# Designing a nanobody against Immunity protein 50

Our target is Immunity protein 50: MTHLNLRNVIPRCFDRREFEQMDRPAIRHGDHVELACEAVDWVDRDIFPAVVRVVFTDAQGSAWSLVDKAPIFSTDLDSTSALPRPAAVRCVVEEFRAASDAASTPLVLVSTEPDKVAAEDGTSLFLVSLDLLRPSAAR

The binder we start from is this nanobody: EVQLVESGGGLVQPGRSLTLSCAASGFTFDILWMGWYRQAPGKQRELVAAITDAGTKYADSVKGRFTISRDNAKNSIYLQMNSLRPEDTALYYCAAQPFGSDDLYWGQGTQVTVSS

This is the structural model for those sequences.
Amino acid sequence: MTHLNLRNVIPRCFDRREFEQMDRPAIRHGDHVELACEAVDWVDRDIFPAVVRVVFTDAQGSAWSLVDKAPIFSTDLDSTSALPRPAAVRCVVEEFRAASDAASTPLVLVSTEPDKVAAEDGTSLFLVSLDLLRPSAAR
Amino acid sequence: EVQLVESGGGLVQPGRSLTLSCAASGFTFDILWMGWYRQAPGKQRELVAAITDAGTKYADSVKGRFTISRDNAKNSIYLQMNSLRPEDTALYYCAAQPFGSDDLYWGQGTQVTVSS
Repeated sequence: MTHLNLRNVIPRCFDRREFEQMDRPAIRHGDHVELACEAVDWVDRDIFPAVVRVVFTDAQGSAWSLVDKAPIFSTDLDSTSALPRPAAVRCVVEEFRAASDAASTPLVLVSTEPDKVAAEDGTSLFLVSLDLLRPSAAR
Repeated sequence: EVQLVESGGGLVQPGRSLTLSCAASGFTFDILWMGWYRQAPGKQRELVAAITDAGTKYADSVKGRFTISRDNAKNSIYLQMNSLRPEDTALYYCAAQPFGSDDLYWGQGTQVTVSS
């Protein structure tokens, strides 16, 4: 039953089980994170910064492709870098979905909108496994 | 308020060197990349050098003579200009693009004049 704690816009508990399994406080709405992805193809090497394609698979098994300037996805990726290689995209957490049991990996709804990064169809909101996320480092 | 402030321009003889500086302030977002452009009278503005965390790019006409560098702690870039030639005479502009923006931000420019 939903009760008067509806004042919590972000789940007040990043599920206690997950909090106890982590080294740090629960992930919550508004947190800045990086979504792990892979840079796979140079789209345009003739401009600066060069444009690259990165890919990742969401929690529902759908493959996604983001195309944008390389510095958006990596601090060490330039037009001479060999692909494929690891990359990441900055996101903001919109929603945390607690695992249905303690053995399952939680899901997180993340948005790439703040940096104006989107899939080719305009999608900027992705439901991903927590395993693909890490805290956003400075820069 | 976002500002880019160039300095270091001046009048120099051919073959001499200058260092330009550009300090960025007022950005609330990280800067994706920065660069130097120049515009000679009657010509279009052209990219001279640009820098990201991962690397640099130079116009062919300045390769080997100019070096761009960045100080991330100060949100500043520099252009070391060696072996200056009269054709390097131009108004030099600092430019920056922050994350989340499609637009470049521009400084007011600093004049470099190379003449005997």

Every verdict on binding comes from a predicted interface, so structures and outcomes alike are computed rather than measured.

## Q97R/F99W

We begin in the binder's CDR3 with Q97R/F99W, which is predicted to be very harmful. In the starting design, our first baseline, Q97 hydrogen bonds to target K69, while F99 rests against target I72, R90 and D115. The mutant cannot be placed reliably. Arginine may repel the lysine, or tryptophan may be too bulky, but we cannot separate the two. We keep the starting design.

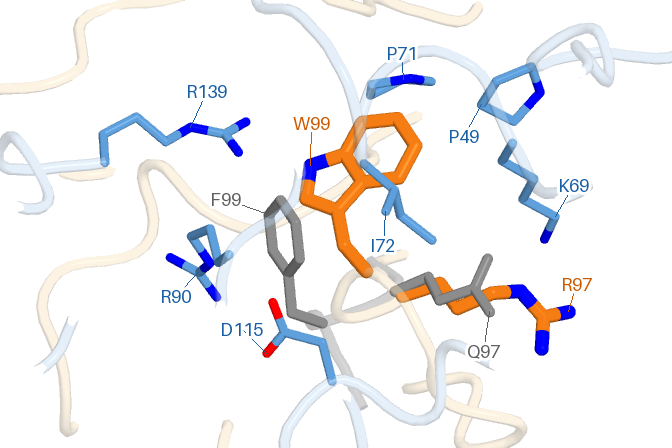
Q97R/F99W laid onto the baseline pose near target K69, I72, R90 and D115, with old side chains gray, new ones orange and target residues blue. These views use one predicted model apiece and draw its polar contacts as dashes; the discussion ignores those that don't recur across predictions.

## G55A

With G55A, in CDR2, predicted binding is improved. The glycine only grazes target F48 and D78, whereas alanine sets its methyl group against F48. Nearby, binder T52 gains contact with target P49, although binder A54 loses its backbone hydrogen bond to target T75. A little more nonpolar surface beside the aromatic ring plausibly outweighs that loss. G55A enters the baseline.

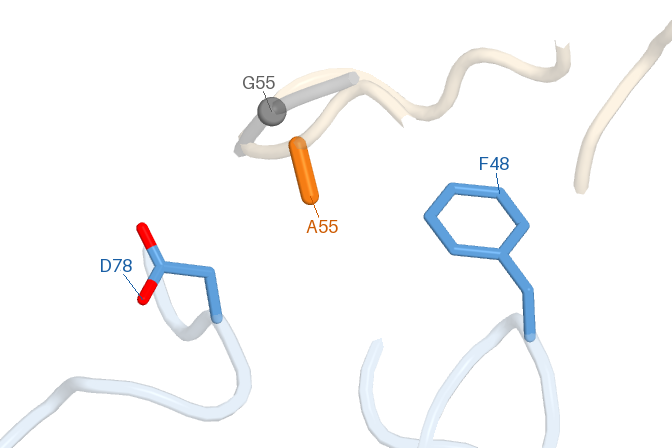
G55A beside target F48 and D78.

## K57L/Q97D

K57L/Q97D is predicted to destabilize the complex. In CDR2, leucine preserves the contact that K57 makes with target F48, but cannot replace its hydrogen bond to the backbone of target D46. Aspartate turns the hydrogen bond to target K69 into a salt bridge, while binder A54 loses touch with target L77. So a new salt bridge does not guarantee a net gain, and we keep neither change.

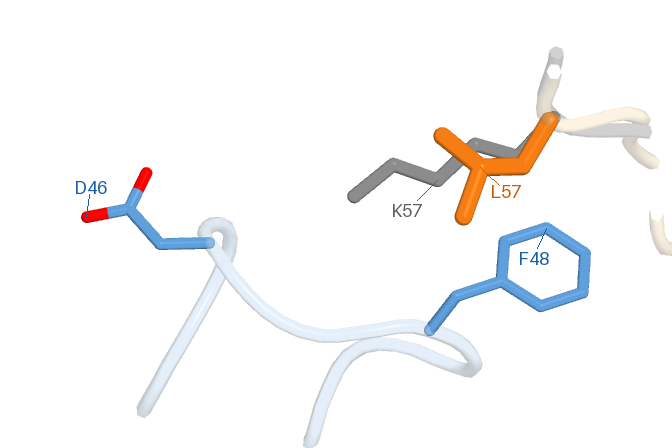
K57L with target D46 and F48.

## T52I/A54P

For T52I/A54P, both in CDR2, the predicted effect is negative. T52 nestles among target F48, P49 and P71, but isoleucine retains only P71. Proline gives up alanine's contacts with target D76 and L77 and merely brushes T75. The binder shifts, bringing its L47 onto target F48 but breaking, among other contacts, the salt bridge from its D30 to target R90. Added bulk or a stiffer backbone could be responsible. The baseline stands.

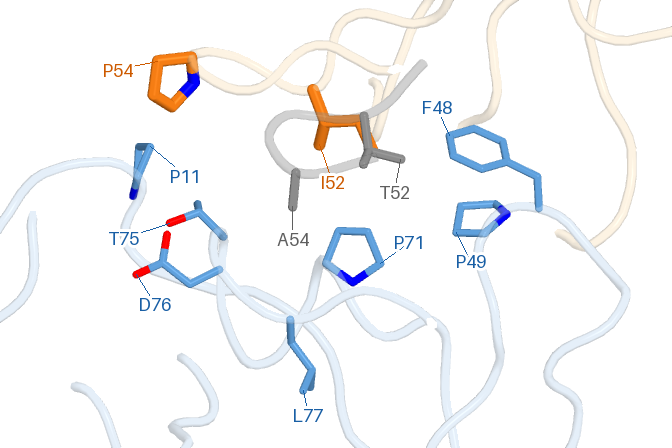
T52I/A54P among target F48, P49, P71, T75, D76 and L77.

## A50M/A55Y

Next comes A50M/A55Y, and predicted binding is sharply reduced. In the baseline, both of these CDR2 alanines lie against target F48. With methionine and tyrosine there, no dependable pose emerges. The space around F48 may be too tight for one or both, and we retain the alanines.

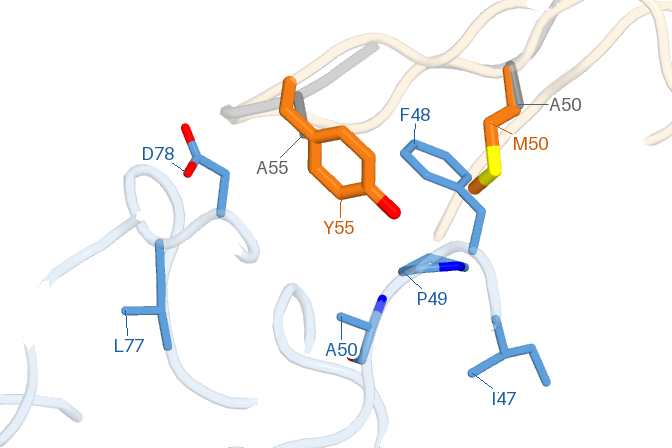
A50M/A55Y laid onto the baseline pose near target I47, F48, P49, L77 and D78.

## T52W

T52W alone is predicted to destabilize the complex severely. Threonine fits against target F48, P49 and P71, whereas the tryptophan mutant has no trustworthy placement. Because this is a single change, we can assign the effect to binder position 52. The likely reason is that an indole ring overfills the site. T52 stays.

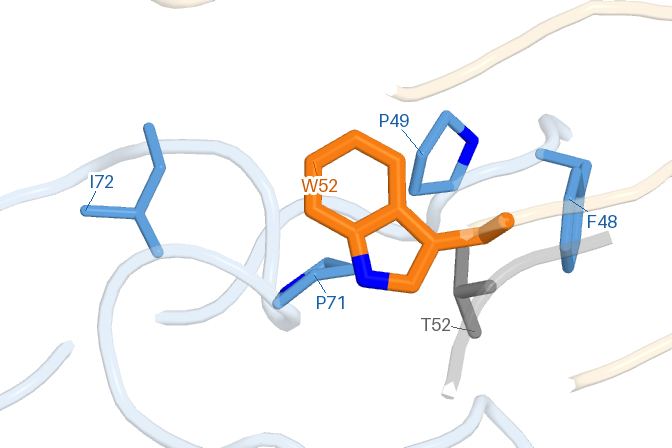
T52W with target F48, P49, P71 and I72.

## A55W/T56M

The CDR2 pair A55W/T56M has a strongly negative predicted effect. Tryptophan still meets target F48 and also reaches D78, while methionine loses even the faint contact that T56 has with F48. The pose moves, separating binder T52 from target P49 and binder A54 from target L77. Perhaps the large ring makes its own contacts at its neighbors' expense. We discard both changes.

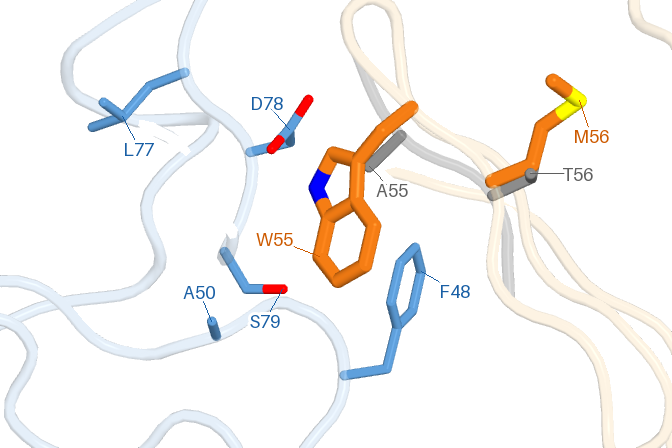
A55W/T56M near target F48, L77, D78 and S79.

## D30L

Over in CDR1, D30L is predicted to be harmless, with no clear gain either. In the current baseline, D30 forms salt bridges with target R90 and R139, and leucine lies against those same arginines. Either nonpolar contact compensates for the lost charge pairing, or these salt bridges contribute little. We carry on with D30.

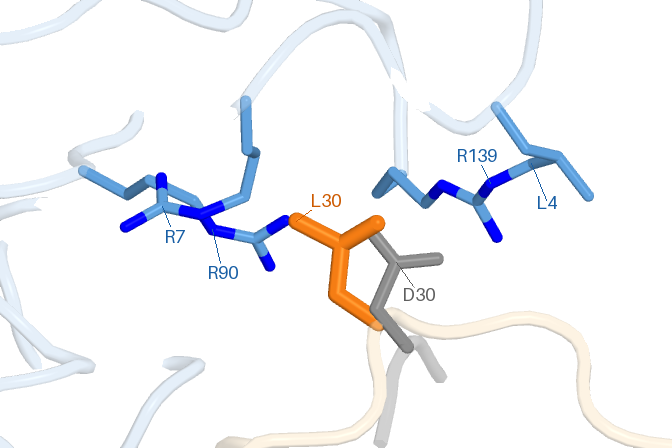
D30L with target L4, R7, R90 and R139.

## F99Y

F99Y adds a hydroxyl to the ring in CDR3, and predicted binding is reduced. Tyrosine keeps the contacts with target I72, R90 and D115, and adds a hydrogen bond to the backbone of target P71. The contacts therefore do not explain the decline. Phenylalanine remains in the baseline.

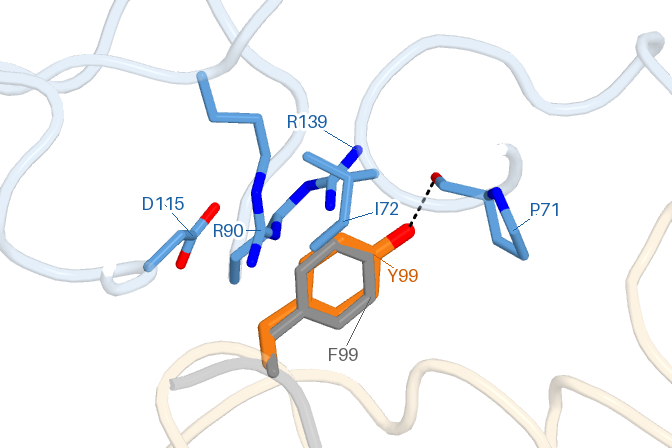
F99Y among target P71, I72, R90, D115 and R139.

## T52F

Back in CDR2, T52F is predicted to be highly harmful. We go from a threonine seated against target F48, P49 and P71 to a mutant whose binding position is uncertain. Phenylalanine thus behaves like tryptophan, supporting the idea that this site has no room for an aromatic ring. Again we keep T52.

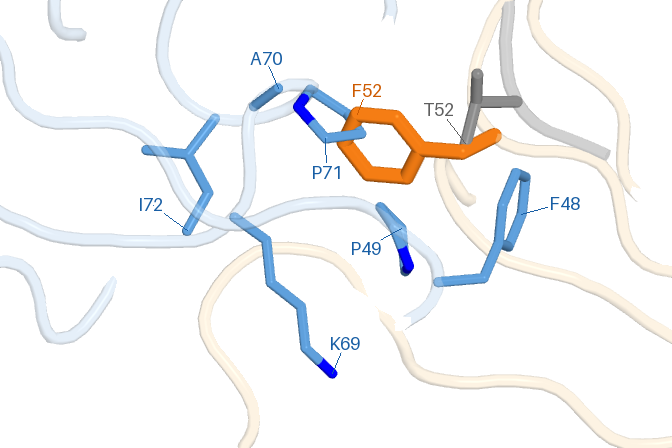
T52F laid onto the baseline pose near target F48, P49, K69, P71 and I72.

## W33G/A54G

With W33G/A54G, predicted binding is greatly reduced. W33 in CDR1 covers target P49, and A54 in CDR2 touches target D76 and L77. Without those side chains, the model finds no convincing arrangement. Glycine both removes nonpolar surface and loosens the backbone, and either effect could matter at either position. Neither change is kept.

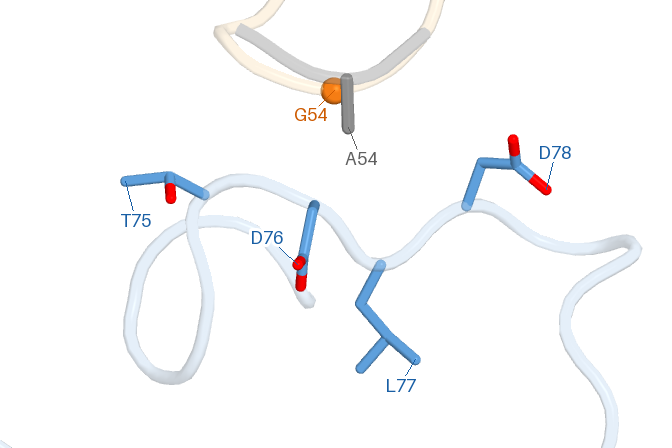
A54G laid onto the baseline pose beside target T75, D76, L77 and D78.

## K57Y/Q97E

K57Y/Q97E is predicted to stabilize the complex. Tyrosine gives up the hydrogen bond to the backbone of target D46 but stays against F48, and glutamate forms a salt bridge with target K69 where glutamine offers a hydrogen bond.

Notice that K57L/Q97D makes much the same trade with the opposite outcome. An aromatic ring may suit F48 better than leucine does, or the longer acid may reach K69 with less strain. We cannot tell which, and both changes join the baseline.

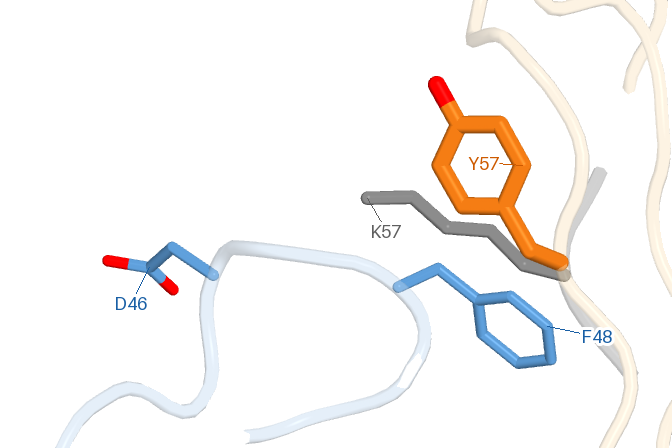
K57Y with target D46 and F48.

## F29S/L32M

In CDR1, F29S/L32M is predicted to be helpful. The baseline's L32 touches target P71 and I72, and the longer, flexible methionine reaches K69 too. F29 has no persistent target contact, and serine only skims target R139. Elsewhere, binder W33 picks up target F48 and binder F99 picks up target P71, while binder D30 and F99 both let go of target R90. The binder may be settling more snugly around F48 and P71, though neither change can take sole credit. We carry both forward.

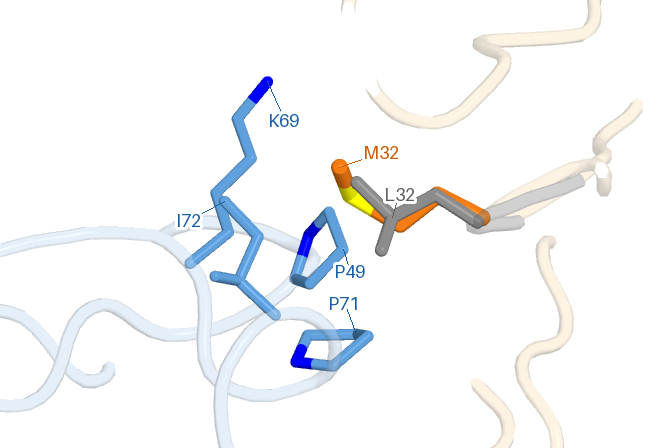
L32M among target P49, K69, P71 and I72.

## D30Y/S101Q

The predicted effect of D30Y/S101Q is strongly negative. D30 now hardly reaches target R139, and tyrosine makes fuller contact with it. In CDR3, serine and glutamine alike only graze target K116, while binder F99 regains target R90. Nothing in these contacts accounts for so large a drop. We leave the baseline as it is.

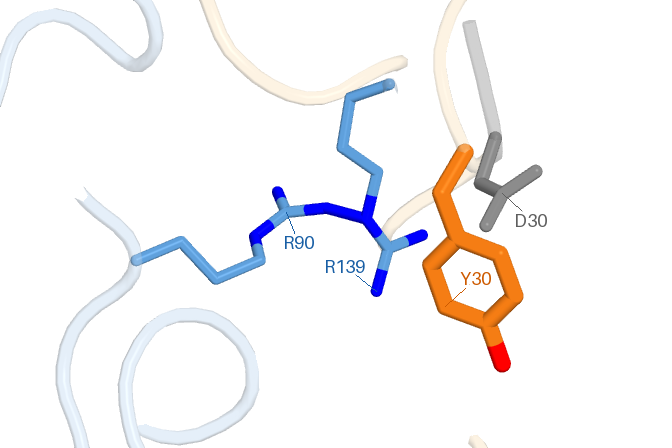
D30Y beside target R90 and R139.

## A55L/F99S

A55L/F99S is predicted to destabilize the complex greatly. Leucine lies against target D76 and D78 instead of F48. Serine hydrogen bonds to target R90 but abandons the ring's contacts with target P71, I72, D115 and R139. Binder L47 gains target F48, yet binder T52 loses F48 and P49, and binder A54 loses target D76. Both crowding in CDR2 and a gap under CDR3 are plausible causes, and we drop the pair.

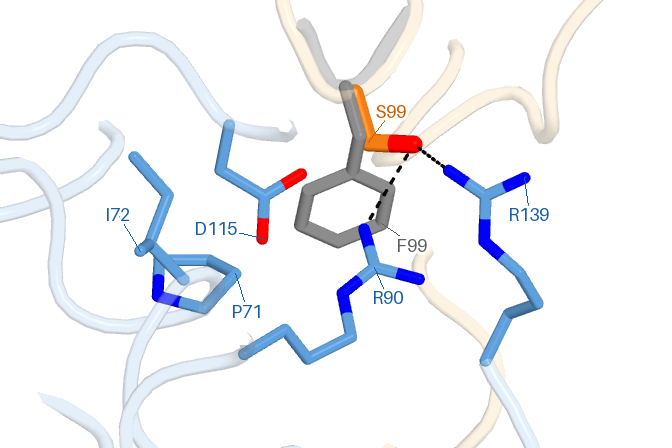
F99S with target P71, I72, R90, D115 and R139.

## W33H/T52M

When we try W33H/T52M, predicted binding is reduced. Histidine keeps tryptophan's contacts with target F48 and P49, and methionine keeps threonine's while extending to target D78. Binder D30 and E97 gain packing against target R139 and K69 respectively, but binder A55 comes off target F48. Methionine may crowd the loop, or histidine may cover less surface. We stay with W33 and T52.

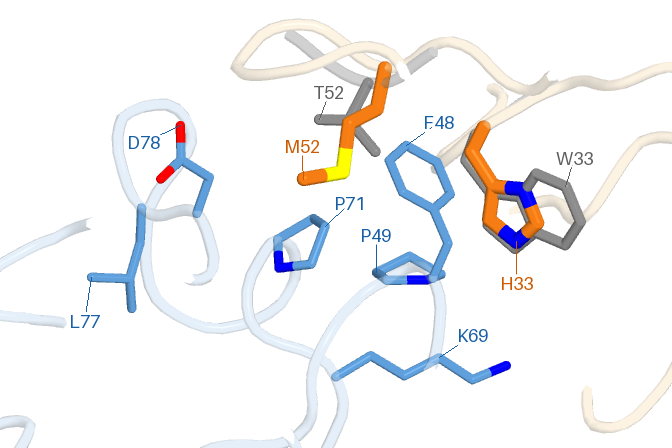
W33H/T52M near target F48, P49, K69, P71 and D78.

## F99Y on the current baseline

We return to F99Y, and this time predicted binding is essentially unchanged. Tyrosine again hydrogen bonds to the backbone of target P71. It retains packing against target P71, I72 and R139, loses D115, and also hydrogen bonds to R139. That extra partner may help repay the cost of taking a hydroxyl out of water. The same change can thus fare differently as its surroundings change. We keep F99.

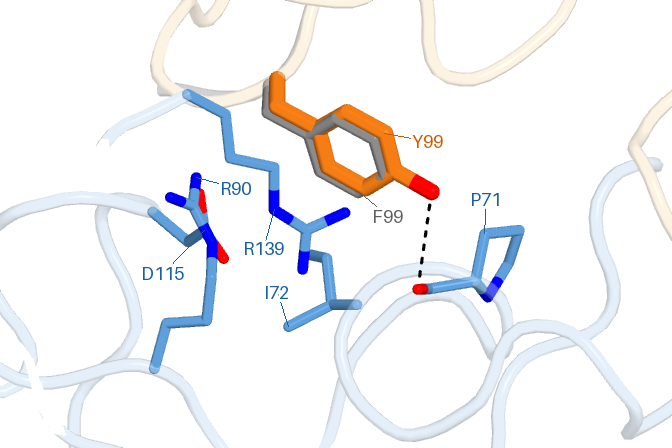
F99Y surrounded by target P71, I72, R90, D115 and R139.

## Y57F

Y57F removes a hydroxyl from CDR2 and is predicted to be harmless, though no improvement. Phenylalanine rests on target F48 just as tyrosine does, which suggests that the ring supplies the contact and the hydroxyl is dispensable. Y57 stays.

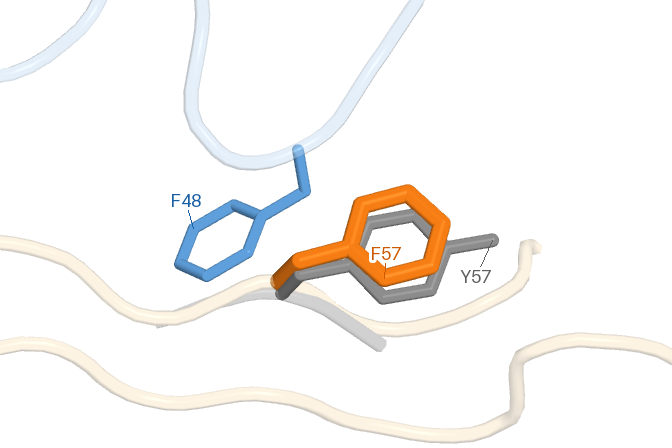
Y57F against target F48.

## What this target wants from a binder

The best design carries F29S/L32M/G55A/K57Y/Q97E. Its interface is modelled with confidence, and its predicted binding is greatly improved over the start.

Here is its sequence: EVQLVESGGGLVQPGRSLTLSCAASGFTSDIMWMGWYRQAPGKQRELVAAITDAATYYADSVKGRFTISRDNAKNSIYLQMNSLRPEDTALYYCAAEPFGSDDLYWGQGTQVTVSS

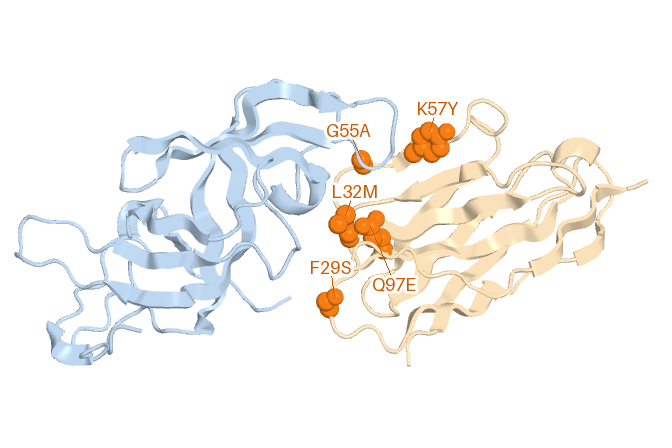
The whole final complex, with the target pale blue, the binder pale orange and side chains that differ from the start as orange spheres.

The predictions favor a binder that closely surrounds the target's loop residues F48 and P49. That means aromatic rings at binder positions 33 and 57, where 57 can be tyrosine or phenylalanine, and small side chains at A50, T52 and A55. Alanine is preferred to glycine at 55. Alongside them, binder D53 and A54 meet the target loop from T75 to L77.

At the target's helical P71 and I72, the favored design offers the flexible, nonpolar M32 and the aromatic F99, while its E97 pairs with target K69. Remember that M32, Y57 and E97 each arrive with a partner change, so their separate contributions remain inferences. The charge on binder D30 appears optional.

Above all, the predictions argue against aromatic rings at binder position 52, and tyrosine at 99 is neutral at best. More tentatively, since the evidence comes from paired changes, they disfavor other bulky residues at 50, 52 and 55, proline or glycine at 54, a smaller residue at 33, arginine at 97, serine or tryptophan at 99, and D30Y/S101Q.